The target is the DinI-like protein Z3305/ECs2939 from prophage CP-933V of Escherichia coli O157:H7. Its site is largely helical, mixing hydrophobic and charged side chains, and the binder is a nanobody.

Target sequence: MRVEICIAKEKITKMPNGAVDALKEELTRRISKRYDDVEVIVKATSNDGLSVTRTADKDSAKTFVQETLKDTWESADEWFVR

Starting nanobody: QVQLQESGGGLVQAGGSLRLSCAASERLSSFHAMGWYRQAPGKEREFVATILGRSLPYYADSVKGRFTISRDNAKNTVYLQMNSLKPEDTAVYYCAAERMENFRYIDYWGQGTQVTVSS

Structure prediction before any mutation:
């Protein structure tokens, strides 16, 4: 499973140092509880977005990843070292 | 739809304090980031402070140590405590919130509140 998270360049430059790398690690950890061979990629692009590829059931996987990402951001104080 | 309403702006002398409020029309937990931006005349809007998730604050270098962001989930309100105000803090302050909808990050903005710091 490949998960691509596109974050606008303007937003990335305003995030705390190391937040992107920490998000990638935490998402990989959470998604790996349900899916095998998980690769999470965070990209600085012109547009925000989420895509999920290399899985048999893209719709279910994409929904799970979106909910997982939402929960991961909501709990940032638990996994992001300041 | 989502509405953000700022209040608490005004005129204050340098060295003074103000507390801005931003009331959201939805639970704060539905957003993964909420915070404040400001725009002075003739300048681009700049980041001031945000709460990431439930309780992780971060600040622009220009306001660190002087401003404190906080939130009250029961009131669906985010606050910006501004201390040791300087004339350079004069701007329109905008509340902003972010969440993911339909696999895209969506930003919501308030109408802004004026803060004027006199010498």
């Amino acid at each position: 499973m490949r998960v691509e998270i596109c974050i606008a360049k303007e937003k990335i430059t305003k995030m705390p140092n190391g937040a992107v790398d920490a998000l990638k690690e935490e998402l990989t950890r959470r998604i790996s509880k349900r899916y095998d061979d998980v690769e999470v990629i965070v990209k600085a692009t012109s547009n925000d977005g989420l895509s999920v590829t290399r899985t048999a059931d893209k719709d279910s996987a994409k929904t799970f990843v979106q909910e997982t990402l939402k929960d991961t951001w909501e709990s940032a104080d638990e996994w992001f070292v300041r | 739809q989502v509405q953000l309403q700022e209040s608490g702006g005004g005129l204050v002398q340098a060295g003074g304090s103000l507390r801005l409020s931003c009331a959201a029309s939805e639970r704060l937990s539905s957003f993964h980031a909420m915070g404040w931006y400001r725009q002075a005349p003739g300048k681009e809007r700049e980041f001031v402070a945000t709460i990431l998730g439930r309780s992780l604050p971060y600040y622009a270098d220009s306001v660190k140590g002087r401003f404190t962001i906080s939130r009250d989930n029961a009131k669906n309100t985010v606050y910006l405590q501004m201390n040791s105000l300087k004339p350079e803090d004069t701007a329109v302050y905008y509340c902003a919130a972010e969440r993911m909808e339909n696999f895209r990050y969506i930003d919501y903005w308030g109408q802004g509140t004026q803060v004027t710091v006199s010498s």

At the start, the binder's CDR1 and CDR2 loops meet target Trp73, CDR3 reaches target Lys11, Leu50 and Gln66, and the framework rests against target Lys14. Numbering is sequential along each chain and follows no antibody scheme. All structures and binding effects described here are computed predictions, not measurements.

## Step 1: position 98

What does p.Glu98Leu in CDR3 do to the starting design?

Result: Predicted binding is improved, and Leu98 enters the running best. Glutamate forms a salt bridge with target Lys11 but sits near the like charge of target Asp48. Leucine still packs against Lys11, and relief of that repulsion may outweigh the loss of the salt bridges from binder Glu98 and Asp107.

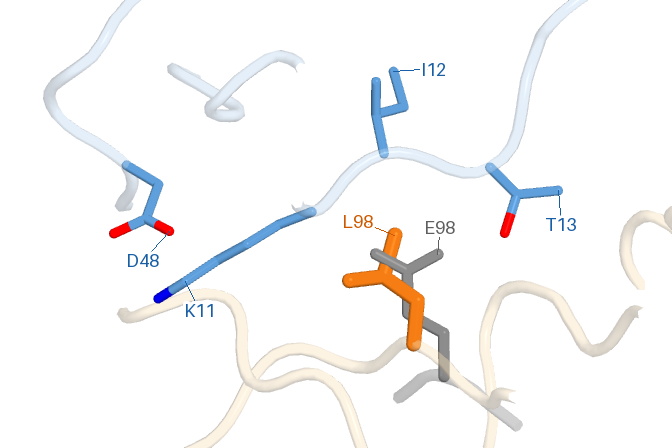
The p.Glu98Leu substitution, with the old side chain gray, the new one orange, and target residues including Lys11 and Asp48 blue. Each close-up shows one of several predicted models, with close polar atoms joined by dashes; the text counts only contacts that most of the models share.

## Step 2: position 52

How does p.Leu52Glu in CDR2 fare?

Result: It is predicted to be very harmful and is dropped. Leucine lies against target Pro16 and Trp73, whereas the variant cannot be placed reliably. Burying a charge on this nonpolar patch is probably costly.

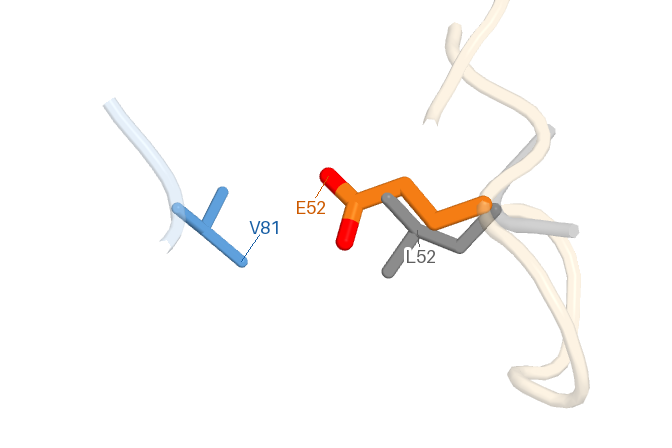
The p.Leu52Glu substitution with target Val81, the old binder overlaid on the new pose.

## Step 3: position 105

What follows from p.Tyr105Phe in CDR3?

Result: Predicted binding is sharply reduced, so tyrosine stays. It contacts target Ile7 and Asp48 and has a backbone hydrogen bond with target Lys11. Phenylalanine lacks only the hydroxyl yet yields no dependable complex, suggesting that this group matters.

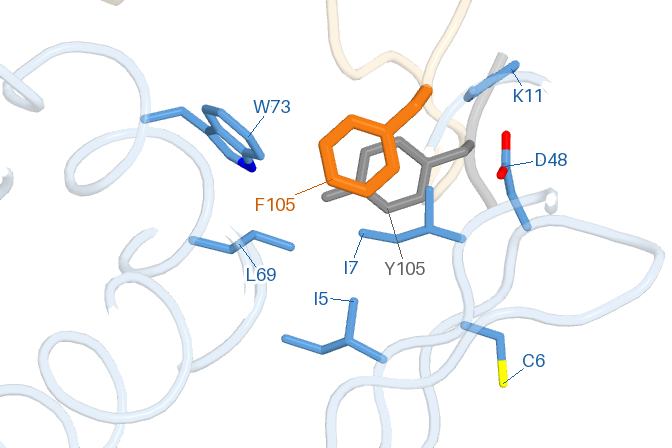
The p.Tyr105Phe substitution among target Ile7, Lys11, Asp48 and Trp73.

## Step 4: positions 52 and 103

What happens when p.Leu52Phe in CDR2 accompanies p.Phe103Tyr in CDR3?

Result: The pair is expected to hurt badly, and neither is kept. Beforehand, binder Leu52 touches target Pro16 and Trp73, while binder Phe103 lies along target Leu50, Lys62 and Gln66. The new arrangement is too uncertain to interpret, and this step cannot apportion blame.

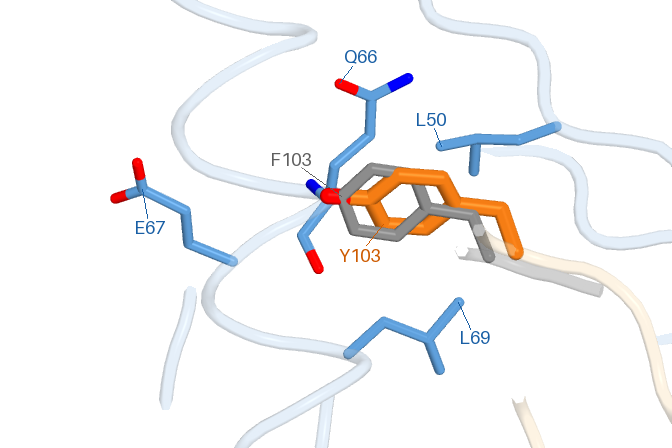
The p.Phe103Tyr substitution with target Leu50, Gln66 and Leu69, the old binder overlaid on the new pose.

## Step 5: position 104

Does p.Arg104Lys in CDR3 make a difference?

Result: Predicted binding is essentially unchanged, and the running best stands. Both side chains are positive and only graze target Asp48 and Gly49, so little seems to be at stake.

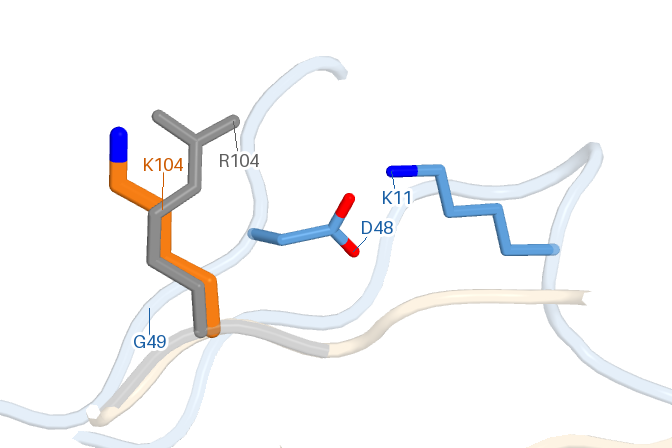
The p.Arg104Lys substitution near target Lys11, Asp48 and Gly49.

## Step 6: position 54

What is the effect of p.Arg54Asn in CDR2?

Result: It is predicted to be harmless, with no gain, and is not adopted. Arginine forms salt bridges with target Asp77 and Glu78 and a backbone hydrogen bond with target Glu74, whereas asparagine merely brushes Glu74. The bridges may contribute little overall, as is common where water competes for charged groups.

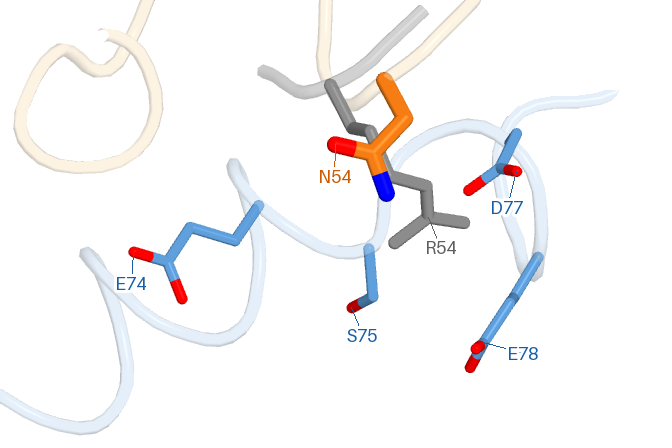
The p.Arg54Asn substitution beside target Glu74, Asp77 and Glu78.

## Step 7: position 53

How does the design respond to p.Gly53Tyr in CDR2?

Result: Predicted binding is greatly reduced, and glycine remains. Gly53 makes only faint contact with target Trp73 and Glu74, and the variant has no trustworthy placement. The loop may lack room for a ring or need a backbone shape that favors glycine.

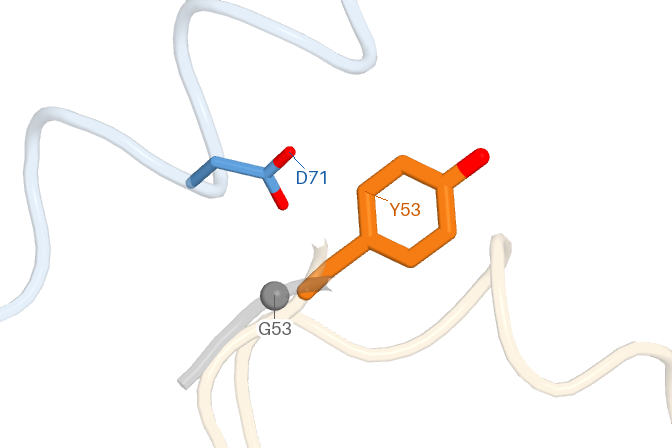
The p.Gly53Tyr substitution with target Asp71, the old binder overlaid on the new pose.

## Step 8: position 103

What does p.Phe103Tyr do alone?

Result: It leaves predicted binding about the same and is not carried forward. The ring keeps its contacts with target Leu50, Lys62 and Gln66, and an added hydrogen bond to target Thr63 brings no evident benefit. The loss in step 4 therefore seems to involve binder Phe52, alone or in that pairing.

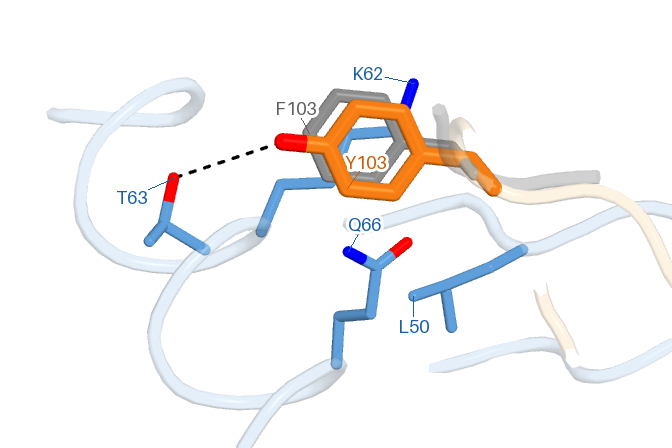
The p.Phe103Tyr substitution with target Leu50, Lys62, Thr63 and Gln66.

## Step 9: positions 29 and 54

What comes of combining p.Ser29Arg in CDR1 with p.Arg54Tyr in CDR2?

Result: The combination is predicted to be harmful and is set aside. Binder position 29 hardly reaches target Lys70 and Glu74 with either side chain. Binder Tyr54 keeps the backbone bond to Glu74 but loses the salt bridges to target Asp77 and Glu78. Asparagine loses those without penalty in step 6, so the contacts do not explain the decline.

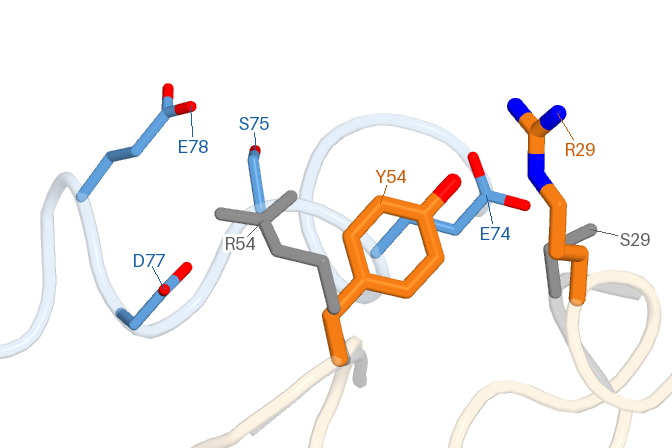
The p.Arg54Tyr and p.Ser29Arg substitutions with target Glu74, Asp77 and Glu78.

## Step 10: positions 100 and 103

How do p.Met100Tyr and p.Phe103Tyr fare together in CDR3?

Result: Predicted binding is roughly unchanged, and neither is taken up. Binder Met100 contacts target Leu50, Gln66 and Leu69, and tyrosine there trades Leu50 for target Lys70 and Trp73. Binder Tyr103 retains its packing but loses the backbone hydrogen bonds to Leu50 and Gln66. Gains and losses may cancel.

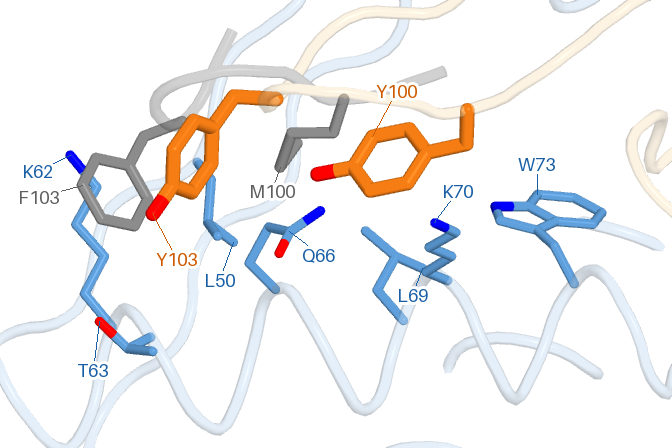
The p.Phe103Tyr and p.Met100Tyr substitutions with target Leu50, Gln66, Lys70 and Trp73.

## Step 11: positions 32 and 100

What happens with p.His32Phe in CDR1 plus p.Met100Tyr in CDR3?

Result: Predicted binding is greatly improved, and both join the running best. Binder His32 touches target Leu69 and Trp73 and hydrogen bonds to the latter, while phenylalanine lies against Trp73 and target Glu74. Binder Tyr100 gives up target Leu50, keeps Gln66 and Leu69, and adds packing and a backbone hydrogen bond with target Lys70.

The two rings may cover this helical surface better, with nonpolar phenylalanine suiting the tryptophan. Step 10 hints that Tyr100 is not sufficient, but neither substitution is tested alone.

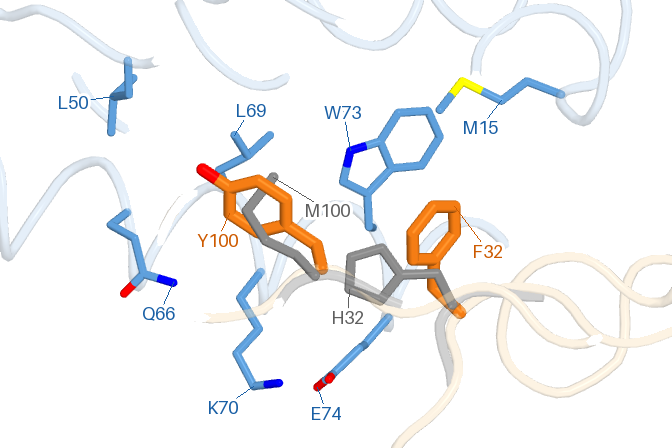
The p.Met100Tyr and p.His32Phe substitutions with target Leu69, Lys70, Trp73 and Glu74, the old binder overlaid on the new pose.

## Step 12: positions 56 and 105

What do p.Leu56Tyr in CDR2 and p.Tyr105Trp in CDR3 do together?

Result: They are expected to hurt severely and are discarded. Binder Leu56 rests on target Asp77 and Phe80. Binder Tyr105 now nestles among target Ile7, Lys11, Met15, Asp48 and Trp73, hydrogen bonding to Trp73. No reliable complex emerges for the variant. Tryptophan may be too bulky for that niche, though Tyr56 could also contribute.

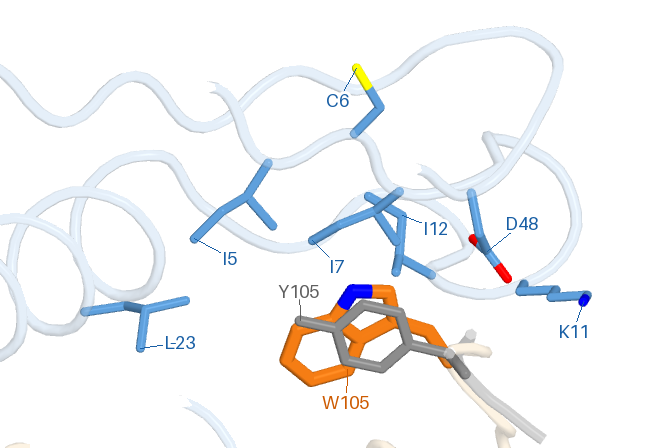
The p.Tyr105Trp substitution among target Ile7, Lys11, Leu23 and Asp48.

## Step 13: position 102

Does p.Asn102Ser in CDR3 shift the prediction?

Result: The substitution is expected neither to help nor to hurt, so asparagine stays. Both small polar residues only skim target Gln66, which fits a peripheral role.

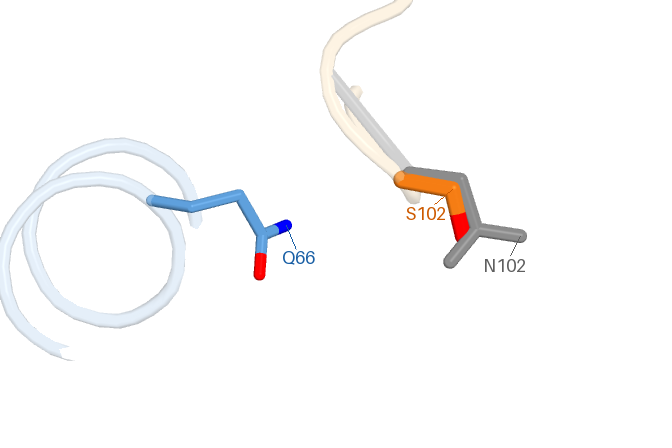
The p.Asn102Ser substitution beside target Gln66.

## Step 14: positions 52 and 105

How does p.Leu52Trp in CDR2 combine with p.Tyr105Phe in CDR3?

Result: Predicted binding is strongly reduced, and the running best holds. Binder Leu52 contacts target Pro16, Ala76 and Phe80, while tryptophan shifts to target Met15, Pro16 and Trp73. Binder Phe105 preserves the packing of tyrosine but loses its hydrogen bond to Trp73. That loss is a plausible cause, although the bulk of Trp52 may add to it.

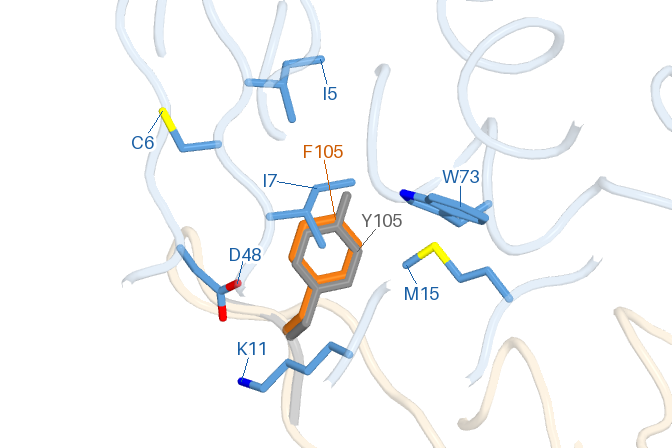
The p.Tyr105Phe substitution with target Ile7, Met15, Asp48 and Trp73.

## Step 15: positions 29 and 105

What is the outcome of p.Ser29Gly in CDR1 with p.Tyr105Phe?

Result: This pair is predicted to be very harmful and is not kept. Binder Ser29 scarcely meets target Glu74, whereas binder Tyr105 hydrogen bonds to target Trp73. The variant's placement is too doubtful to supply contacts. Step 3 points to the missing hydroxyl, but extra loop flexibility from glycine cannot be excluded.

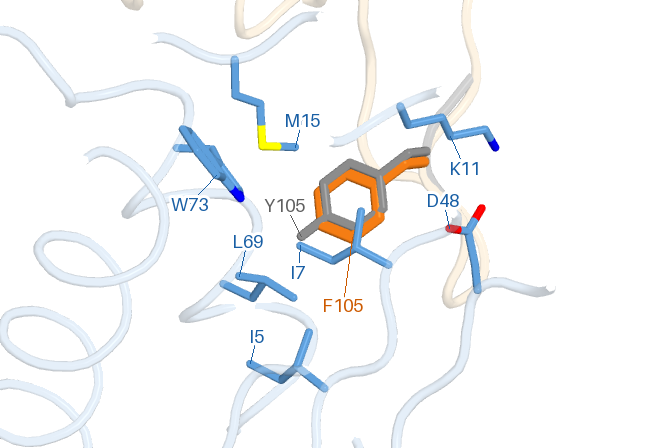
The p.Tyr105Phe substitution with target Lys11, Asp48, Leu69 and Trp73.

## Step 16: positions 32 and 105

What if p.Phe32Tyr in CDR1 accompanies p.Tyr105Phe?

Result: Predicted binding is reduced, and both are dropped. Binder Tyr32 touches target Trp73 and Glu74 just as phenylalanine does. Position 105 again loses its hydrogen bond to Trp73, and binder Tyr100 loses its backbone bond with target Lys70. A hydroxyl added at 32 apparently does not replace the one removed at 105.

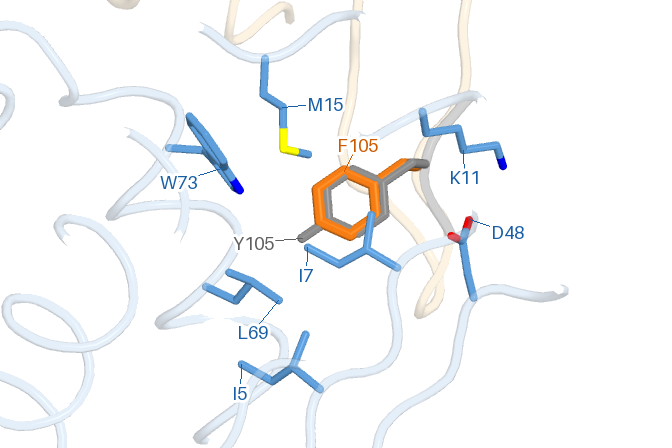
The p.Tyr105Phe substitution amid target Ile7, Met15, Leu69 and Trp73.

## Step 17: positions 52 and 104

What follows from p.Leu52Phe in CDR2 with p.Arg104Glu in CDR3?

Result: The pair is predicted to be helpful, and both enter the running best. Binder Phe52 keeps leucine's contacts with target Pro16, Ala76 and Phe80 and adds target Ala19 and Trp73. Binder position 104 only grazes target Asp48 before and after.

Fuller coverage of the hydrophobic patch is a plausible reason, but the charge reversal is not tested separately. Phe52 also belongs to the harmful pair in step 4, so its value may depend on its surroundings, which now include binder Phe32 and Tyr100.

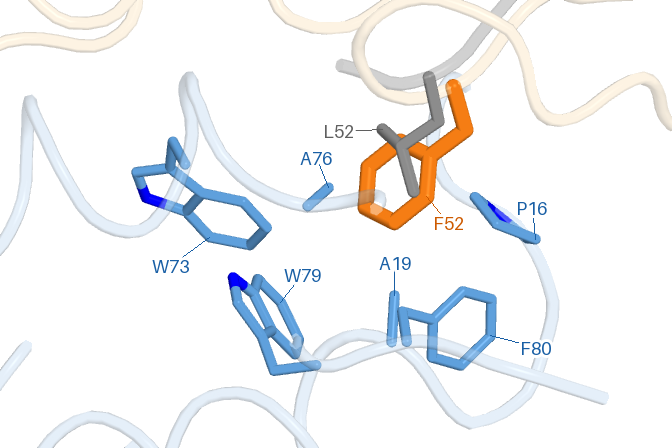
The p.Leu52Phe substitution among target Pro16, Ala19, Trp73, Ala76 and Phe80.

## The resulting design

The overall best carries p.His32Phe, p.Leu52Phe, p.Glu98Leu, p.Met100Tyr and p.Arg104Glu. Its predicted binding is greatly improved over the start, and its interface is modelled with confidence.

Final nanobody: QVQLQESGGGLVQAGGSLRLSCAASERLSSFFAMGWYRQAPGKEREFVATIFGRSLPYYADSVKGRFTISRDNAKNTVYLQMNSLKPEDTAVYYCAALRYENFEYIDYWGQGTQVTVSS

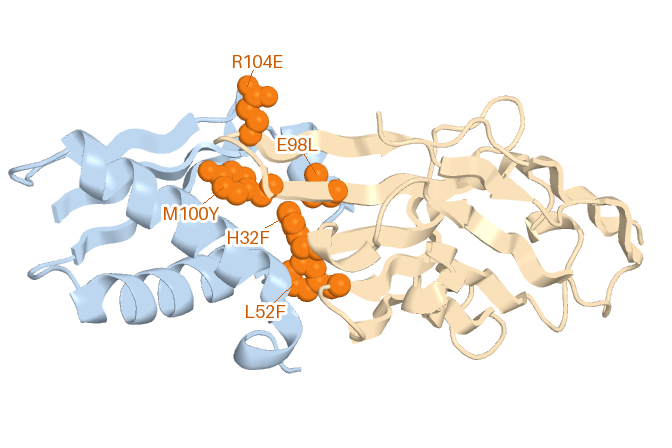
The whole final complex, with the target pale blue, the binder pale orange, and side chains that differ from the start as orange spheres.

## What this target wants

The predictions favor aromatic side chains around target Trp73, supplied by binder Phe32, Phe52, Tyr100 and Tyr105. Tyrosine at 105 is the clearest preference, since every variant that replaces it has reduced predicted binding. Nonpolar leucine is favored over glutamate at binder position 98, where it ends up against target Lys11, Lys14 and Met15. At binder position 103, either phenylalanine or tyrosine can cover target Leu50, Lys62 and Gln66.

The binder's polar positions appear more forgiving, accepting asparagine at 54, serine at 102 and lysine at 104. The predictions argue against glutamate at 52, a bulky ring in place of Gly53, and removal of the Tyr105 hydroxyl. Tryptophan at 52 or 105 appears only in strongly disfavored pairs, and even phenylalanine at 52 is best judged together with the rest of the design.